A binder for this site on the CopZ zinc binding domain-containing protein from Pseudomonadota had to meet two kinds of chemistry at once. Target loops presented aromatic rings and exposed backbone, while neighbouring helices presented charged side chains, which are costly to bury without a partner.

Target sequence: MRTVLAATLESVLNEGGLAAWGGKGPLFICRTPGCAVVYSNLVGNPVLTQEHLKHPYGAKLGADPAIACPCFGFTWDQVETRKKADPVSATIAAKIGSEGCDCRHTNPEGICCLAAVKEREEGG

Starting nanobody (VHH) sequence: EVQLVESGGGLVQAGGSLGLSCSASGLISSIFLTGWYRQAPGKQREFVARIAIGGFTNYADTVKGRFTISRDNAKNTVYLQMNSLKPEDTAVYYCSSDTSDGDVYWGQGTLVTVSS

The two are predicted to dock like this:
């Protein structure tokens, strides 16, 4: 279970989410697709859901679009469709090199999307 | 396929503002990422700003705080509002869109000249 730092939370939460979080430091992220919880602490206070985010967290069921890489907008459908011939991970790496990315502020997980995309391409 | 047309370029005094538009037509439902790039004479094309599906935006450090990218889905148009313009912002500005099948489309470019 991974914690997400304040800098990420400040960027990805909407006004309601910021109010519920209260600036109380890092939260754990729940990546479980069927779970309504996106962020919580160990005692379940606060509990934040998709409704507390500016943009949907793409790992959850029902996210539309189901975004795999928020900085560039790649979706999980693109990752699955392209993984054989023109992997999305290669395009992401090239764009990072030429344009930079800001995954710390765009990705609800607070980390680069590239590892998760590569894992899906390899395991899938 | 996708067609992109830029407009809004012109001559403006330093400190002024200018708004660029990028209108998309064709198979626009496949577009997931649109960006603005610029190329000054004798220089490499450089990233300016991008807007992804879901509304995520990114900016080059050199324009952050002065430029704003936005999208109007009803008009299939992406905008670049440029404020506090400097002579070093003089360039041909291009919009570019990526589509879900991996294709990249470019507009024709629009010239922005910022006089001192």
């Amino acid at each position: 279970m991974r914690t997400v730092l304040a800098a990420t939370l400040e960027s990805v939460l909407n006004e309601g989410g910021l109010a519920a979080w209260g600036g109380k430091g890092p939260l754990f992220i729940c990546r479980t697709p069927g779970c309504a919880v996106v962020y919580s602490n160990l005692v379940g206070n606060p509990v934040l859901t998709q409704e507390h985010l500016k943009h949907p967290y793409g790992a959850k069921l029902g996210a539309d679009p189901a975004i795999a890489c928020p900085c560039f907008g790649f979706t999980w459908d693109q990752v699955e469709t392209r993984k054989k011939a023109d992997p999305v991970s290669a395009t992401i790496a090239a764009k990072i090199g030429s344009e930079g990315c800001d995954c710390r502020h765009t990705n609800p997980e607070g980390i680069c999307c590239l590892a998760a995309v590569k894992e899906r391409e390899e395991g899938g | 396929e996708v067609q992109l047309v830029e407009s809004g370029g012109g001559l403006v005094q330093a400190g002024g503002s200018l708004g660029l538009s990028c209108s998309a037509s064709g198979l626009i439902s496949s577009i997931f990422l649109t960006g603005w790039y610029r190329q000054a004479p004798g220089k490499q094309r450089e990233f300016v700003a991008r807007i992804a599906i879901g509304g995520f935006t990114n900016y080059a450090d050199t324009v952050k705080g002065r430029f704003t990218i936005s999208r109007d889905n009803a008009k299939n148009t992406v905008y670049l509002q440029m404020n506090s313009l400097k002579p070093e912002d003089t360039a041909v500005y291009y919009c570019s869109s990526d589509t879900s099948d991996g294709d990249v489309y470019w507009g024709q470019g629009t010239l922005v000249t910022v006089s001192s």

Residues are numbered sequentially along each chain, not by an antibody scheme. In the starting design, binder F32, L33, R50 and A52 gathered around target F72. Binder R50 and D98 formed salt bridges with target E99 and K95, respectively, and framework Y37 and F47 also met target E99.

All structures and outcomes were model predictions, and experiments might show different binding effects. Each trial mutated the running best, initially the starting design, and mutations were carried forward only where stated.

## Trial 1: CDR1 and CDR2

The binder received F32K, G54V, F56Q and N58Y. F32 had packed against target F72, G73, F74 and Q78, and F56 against target H55, P70 and T106. The G54 backbone had hydrogen-bonded to target H55, while N58 had grazed target C71, C101 and D102.

Engagement with the target was predicted to be severely impaired, and no reliable pose emerged. Replacing two packing rings with polar side chains may have been costly, but no single mutation could be blamed.

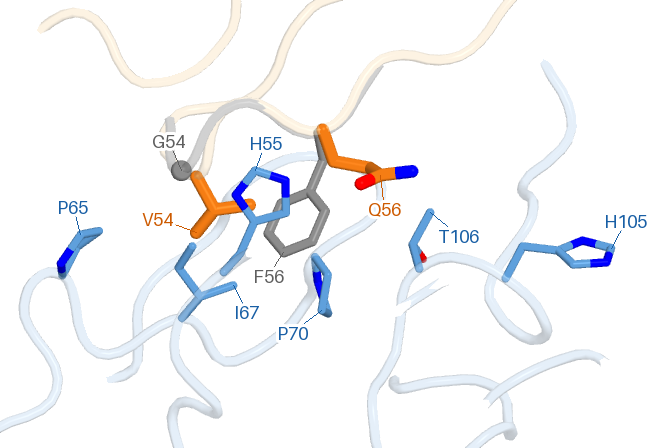
Binder F56Q and G54V, overlaid on the earlier pose near target H55, I67, P70 and T106, with old side chains gray, new ones orange and target residues blue. Here and below, any dashes link polar atoms that lie close in one sampled model; a bond that most other predictions lack is treated as absent in the text.

## Trial 2: position 52

A52N enlarged a CDR2 alanine that had rested on target F72. The model suggested that this binder would bind about as avidly as before, and the running best stood.

N52 hydrogen-bonded to the backbone of target P70 and C71 and packed on F72 and G73, while binder I53 lost target P65. The new bonds may only have repaid the cost of desolvating the amide.

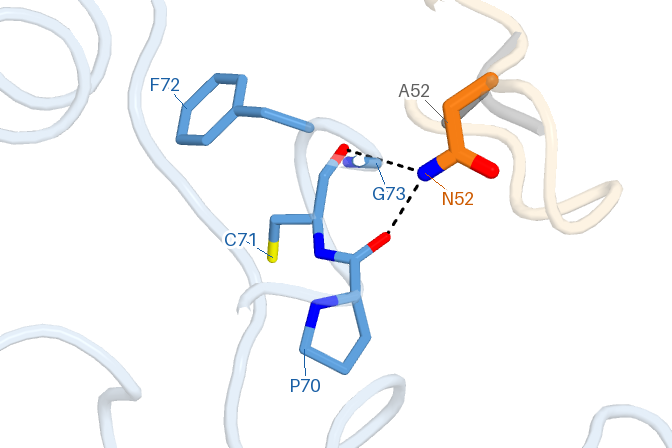
Binder A52N beside target P70, C71, F72 and G73.

## Trial 3: position 33

L33F replaced a CDR1 leucine that lay against target F72 and K95. With it in place, predicted binding was far weaker than for the running best.

The variant could not be placed confidently. A rigid ring probably fitted poorly between the target's phenylalanine and lysine.

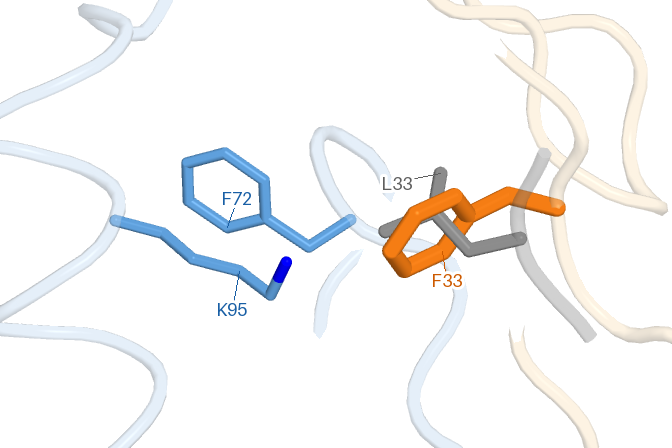
Binder L33F with target F72 and K95.

## Trial 4: position 32

F32W enlarged the binder ring that covered target F72, G73, F74 and Q78. Put simply, the binder was predicted to stick much less tightly.

No dependable pose was found. The indole may have been too large to lie against this stretch of the target.

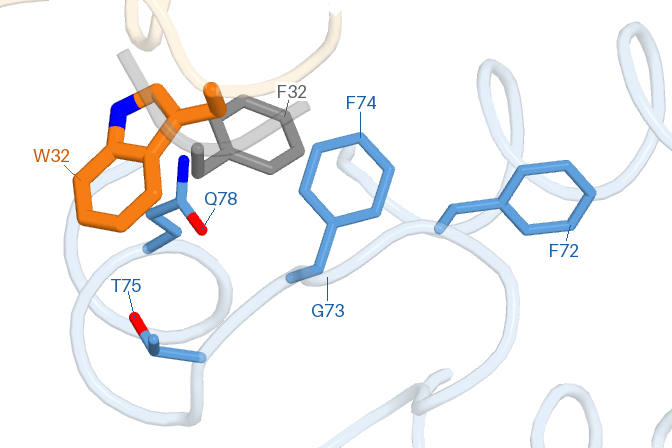
Binder F32W near target F72, G73, F74 and Q78.

## Trial 5: all three CDRs

L33Y, A52G, G54D and G102F were combined. Binder L33 had contacted target F72 and K95, A52 target F72, and the G54 backbone target H55; binder G102 had only brushed target R82.

The running best was predicted to be by far the better binder, and the variant's placement was uncertain. L33Y resembled the unfavorable L33F, although the other mutations could also have contributed.

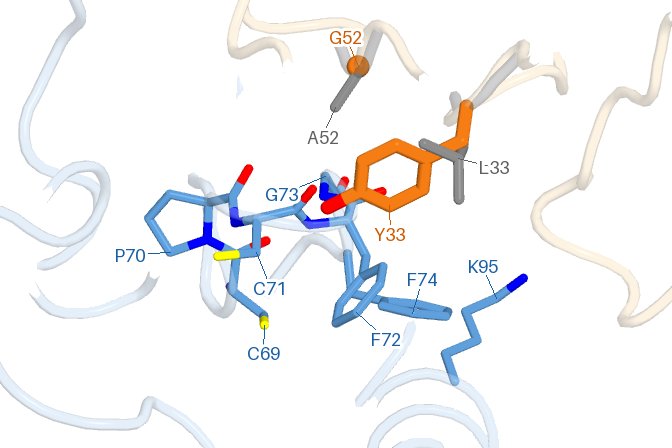
Binder L33Y and A52G, overlaid on the earlier pose near target C71, F72 and K95.

## Trial 6: CDR1 and CDR2

This trial introduced F32P, L33I, G55K and F56Y. Binder F32 and L33 had flanked target F72, binder G55 had lightly touched target H55, and F56 had covered target H55, P70 and T106.

Modelled engagement was greatly impaired, with no trustworthy pose. Adding a proline and removing a glycine could have reshaped both loops, though neither change was tested alone.

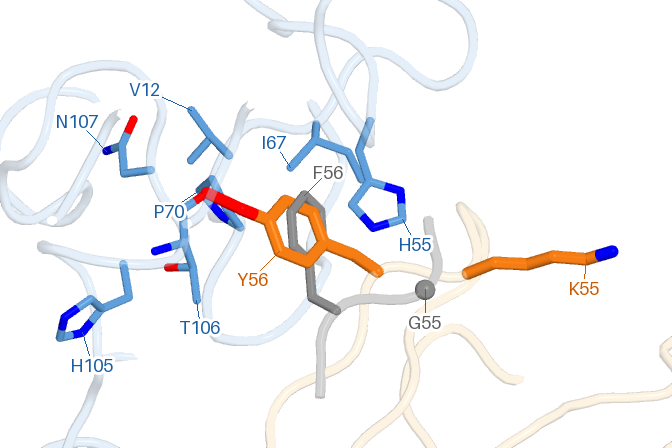
Binder F56Y and G55K near target H55, I67, P70 and T106.

## Trial 7: CDR1 and CDR2

F32I, A52F, G54Y and F56I redistributed the binder's aromatic rings. F32 and A52 had shared target F72, while G54 and F56 had shared target H55.

This binder was expected to bind far less avidly, and its pose was unresolved. Rings at two formerly small positions may have crowded CDR2, but the individual effects were inseparable.

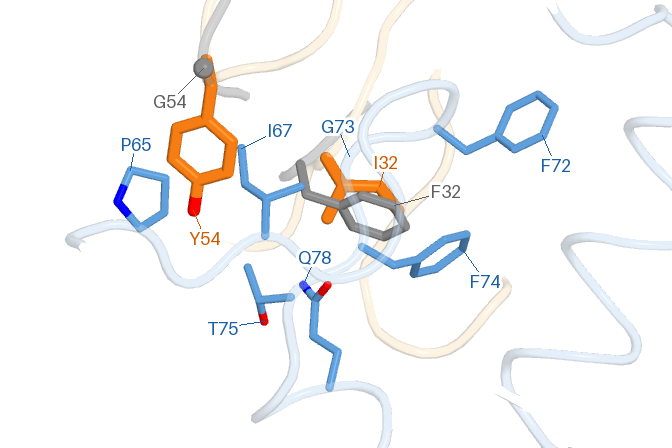
Binder G54Y and F32I near target P65, I67, F72 and F74.

## Trial 8: position 54

G54L added a side chain where the binder had offered only a backbone hydrogen bond to target H55. Predicted binding was stronger than for the running best, and G54L was carried forward.

L54 packed on target H55 and I67, and binder N58 gained a hydrogen bond to the target E99 backbone. Binder R50 lost its bond to the target C71 backbone, and I53 left target P65. Leucine probably helped by covering nonpolar surface beyond the reach of glycine. Valine, aspartate and tyrosine had appeared here only alongside other mutations, so they offered no clean comparison.

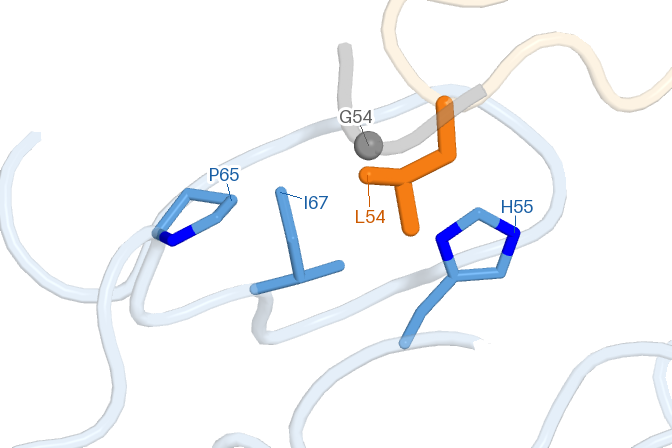
Binder G54L with target H55, P65 and I67.

## Trial 9: all three CDRs

F32I, F56S, N58V and D101E were made together. Binder F32 had packed on target F72, G73 and F74, and F56 on target H55, P70 and T106. N58 had bonded to the target E99 backbone, and binder D101 had lacked a steady contact.

Put simply, the set was predicted to make the binder stick more tightly, and all four mutations were carried forward.

I32 packed on target F74, S56 on target C71, and V58 on target G100 and C101. The backbones of binder E101 and S100 hydrogen-bonded to target R82. Binder Y37 also gained a bond to target K95, and L54 reached target G73. Smaller side chains at 32 and 56 may have let the binder settle differently, but credit belonged to the set as a whole.

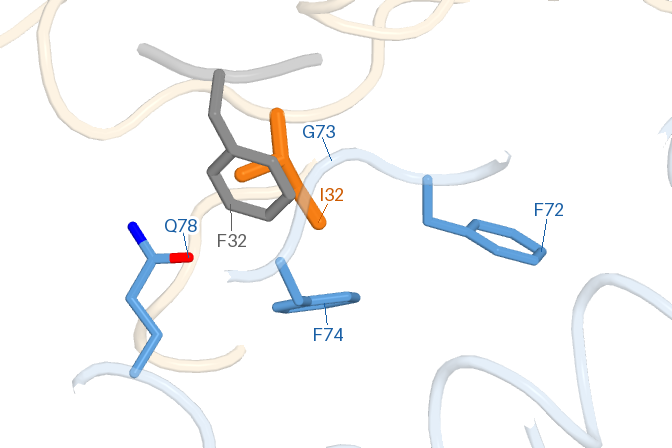
Binder F32I near target F72, G73, F74 and Q78.

## Trial 10: position 56

S56L replaced the binder serine resting on target C71. The running best was predicted to remain much the better binder.

L56 reached target H55, P70 and T106, as phenylalanine once had. Binder R50 regained the target C71 backbone and L54 met target P65, but binder Y37 lost target K95, I53 lost target G73, and L54 lost target P70. Bulk here had been accommodated in earlier designs, but it seemed to disturb the arrangement reached in trial 9.

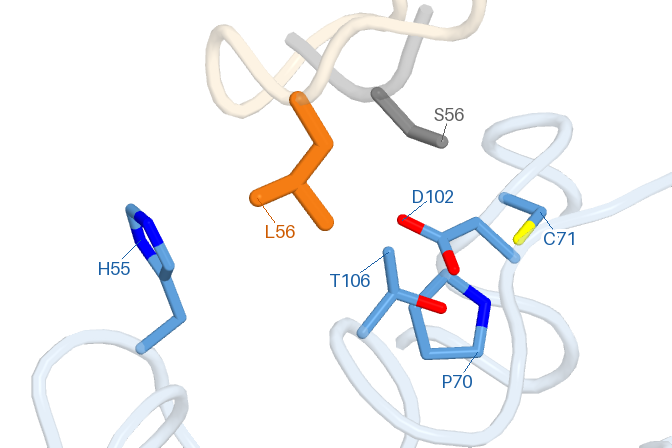
Binder S56L near target H55, P70, C71 and T106.

## Trial 11: position 56

S56M put a more flexible side chain in place of the same serine on target C71. Predicted engagement with the target was sharply impaired.

M56 packed on target P70 and T106. Binder L54 lost target P70 and G73, and the bond from Y37 to target K95 disappeared again. Both substitutions suggested that a larger residue 56 competed with L54 for target P70.

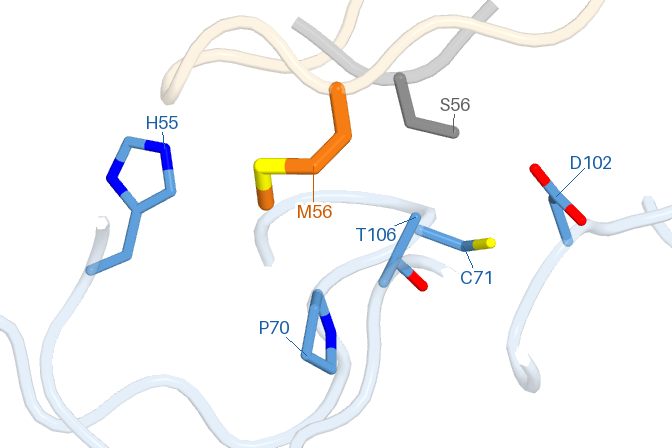
Binder S56M near target H55, P70, C71 and T106.

## Trial 12: position 33

L33M altered the binder leucine between target F72 and K95. The variant was expected to bind about as avidly as before and was not adopted.

M33 kept both partners and added target F74, while binder I32 reached target G73. Methionine could presumably bend into a space that phenylalanine could not, although its extra packing brought no evident gain.

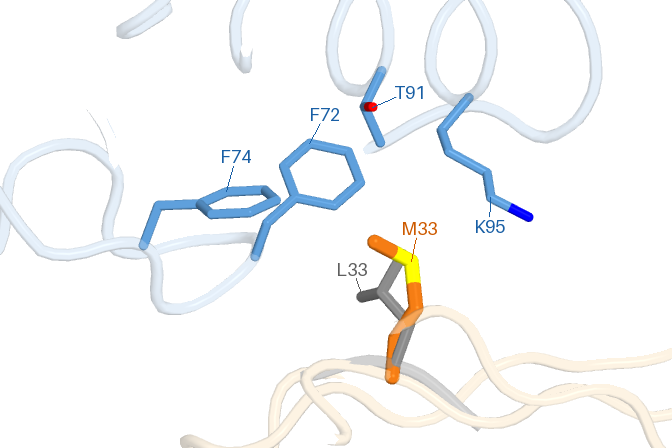
Binder L33M with target F72, F74, T91 and K95.

## Trial 13: position 98

D98S removed the CDR3 carboxylate that paired with target K95. With serine in place, computed binding was much weaker than for the running best.

S98 scarcely reached the lysine. Binder L54 also lost target P70 and G73, and E101 its backbone bond to target R82. The salt bridge therefore appeared to steady the wider interface.

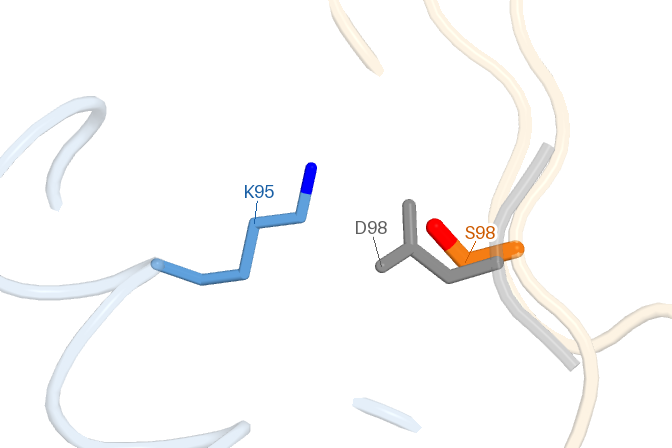
Binder D98S with target K95.

## Trial 14: position 52

A52P replaced the binder alanine on target F72. Put simply, the modelled binder stuck far less tightly.

P52 only skimmed target P70 through G73. Binder R50, L54 and V58 gained contacts with target C71, P65 and D102, respectively, but binder Y37 lost target K95, I53 lost target G73, and L54 lost target H55. Since the larger asparagine had been tolerated earlier, proline's backbone constraint was a likelier cause than its size.

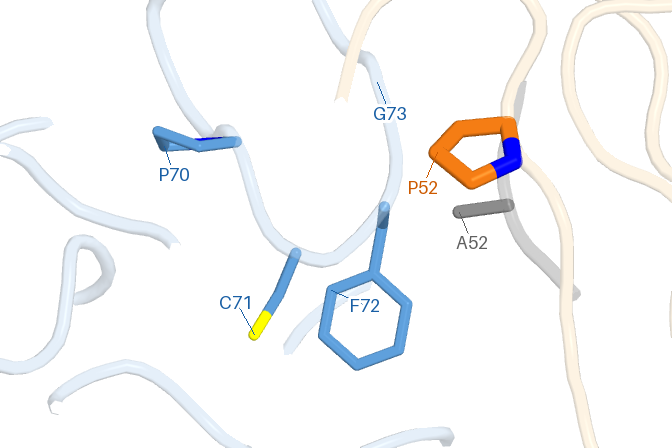
Binder A52P beside target P70, C71, F72 and G73.

## Trial 15: CDR2 and CDR3

The mutations were A52D, I53Y, V58I and D98E. Binder A52 had touched target F72, I53 target G73, and V58 target G100 and C101; D98 had paired with target K95.

The running best was predicted to be the better binder by a wide margin, and no convincing pose was obtained. A carboxylate buried at 52 was one possible cause among several.

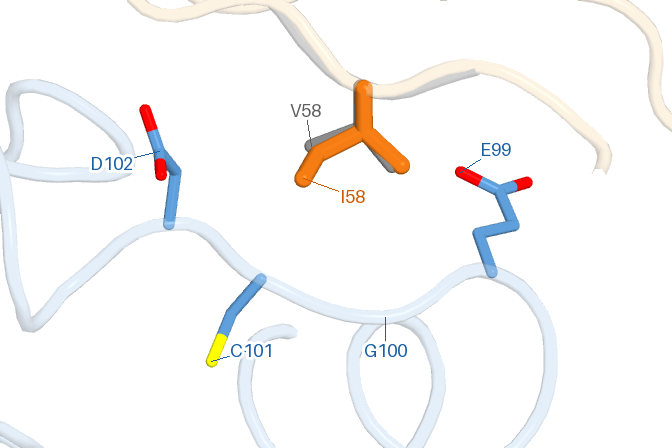
Binder V58I, overlaid on the earlier pose near target E99, G100, C101 and D102.

## Trial 16: position 99

T99W enlarged a binder residue that had no steady contact with the target. Engagement was predicted to be heavily impaired.

W99 likewise found no steady partner, while binder L54 lost target P70 and E101 lost its bond to target R82. Direct contacts did not explain the result; a change in CDR3 shape was possible.

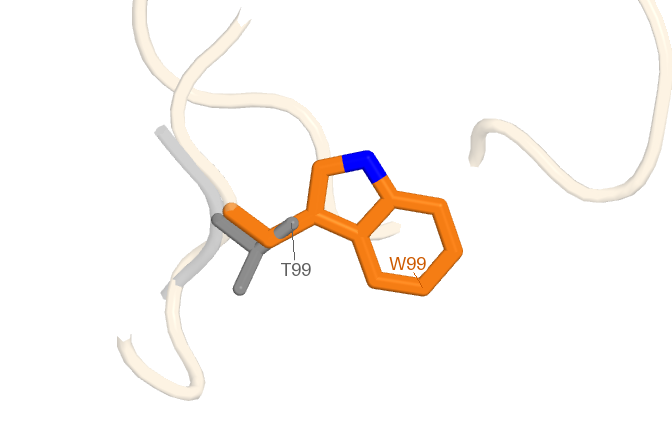
Binder T99W, with no target residue close enough to be drawn.

## Trial 17: position 102

G102Q added an amide side chain where the binder's glycine had grazed target R82 and D86. The model indicated that this binder would bind far less avidly.

Q102 hydrogen-bonded to target R82, D86 and T91 and to the backbone of D86 and P87, while binder I53 lost target G73. These largely favorable-looking contacts did not account for the outcome. CDR3 may have needed glycine's conformational freedom.

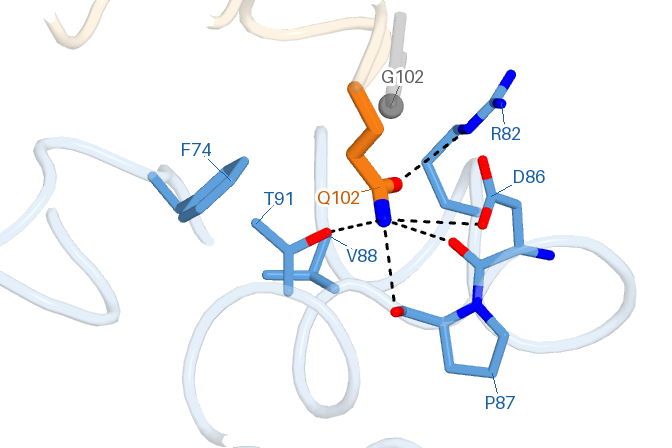
Binder G102Q near target R82, D86, P87 and T91.

## Trial 18: CDR2 and CDR3

S56L, T57F, D98E and E101D were combined. Binder S56 had packed on target C71 and T57 had brushed target D102. Binder D98 had paired with target K95, and the E101 backbone with target R82.

With these in place, predicted binding was far weaker than for the running best, and the pose was uncertain. S56L had been damaging alone, so the outcome said little about the other three.

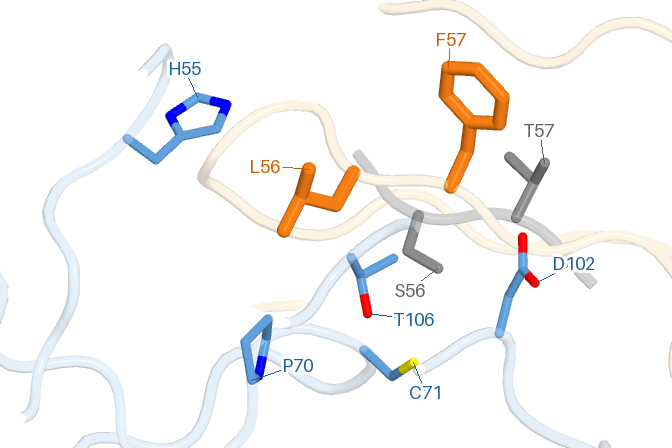
Binder S56L and T57F near target P70, C71, D102 and T106.

## Trial 19: CDR2 and CDR3

The binder received R50S, S56I, T57F and S100R. R50 had packed on target F72, paired with target E99 and bonded to the target G100 backbone. Binder S56 had touched target C71, T57 had brushed target D102, and S100 had met target Q78 and R82.

Put simply, the binder was predicted to stick much less tightly, and it had no reliable pose. Losing the partner of target E99 and placing a positive charge near target R82 were plausible causes, neither tested separately.

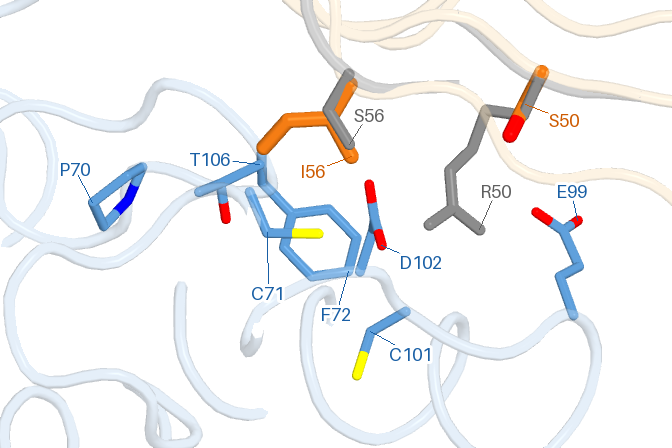
Binder S56I and R50S, overlaid on the earlier pose near target C71, F72, E99 and T106.

## What the predictions favored

The overall best design came from trial 9 and carried F32I, G54L, F56S, N58V and D101E. It was predicted to bind far better than the starting design, with a confidently modelled interface.

Final sequence: EVQLVESGGGLVQAGGSLGLSCSASGLISSIILTGWYRQAPGKQREFVARIAILGSTVYADTVKGRFTISRDNAKNTVYLQMNSLKPEDTAVYYCSSDTSEGDVYWGQGTLVTVSS

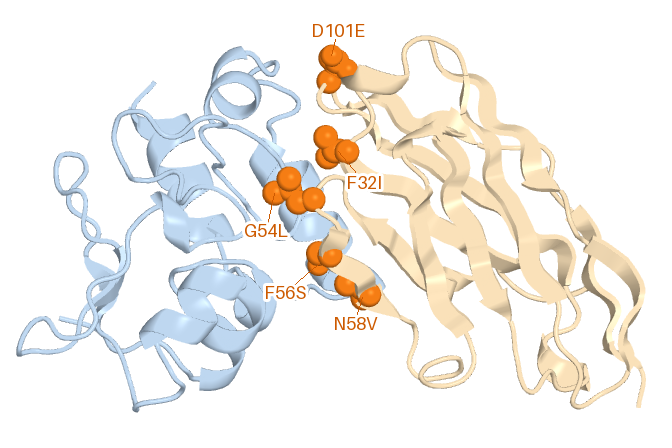
The whole final complex, with the target pale blue, the binder pale orange and side chains that differ from the start as orange spheres.

The predictions favored a partner for each of the target's central charges. Binder D98 paired with target K95, binder R50 paired with target E99, and Y37 hydrogen-bonded to both. Of these, only D98 was tested alone. The backbone of binder S100 and E101 engaged target R82.

Around these polar contacts, the models preferred moderately sized nonpolar side chains: leucine at binder 54 against target H55, I67, P70 and G73, and leucine or methionine at 33 against target F72 and K95. Position 52, on target F72, accepted alanine or asparagine. Isoleucine at 32, serine at 56 and valine at 58 were favored as part of a set, meeting target F74, C71 and G100–C101, respectively.

The predictions argued against tryptophan at binder 32 or 99, phenylalanine at 33, proline at 52, glutamine in place of G102, loss of the acid at 98, and leucine or methionine at 56 in the final arrangement. They favored side chains that preserved the fit of their neighbours over those that merely added contacts.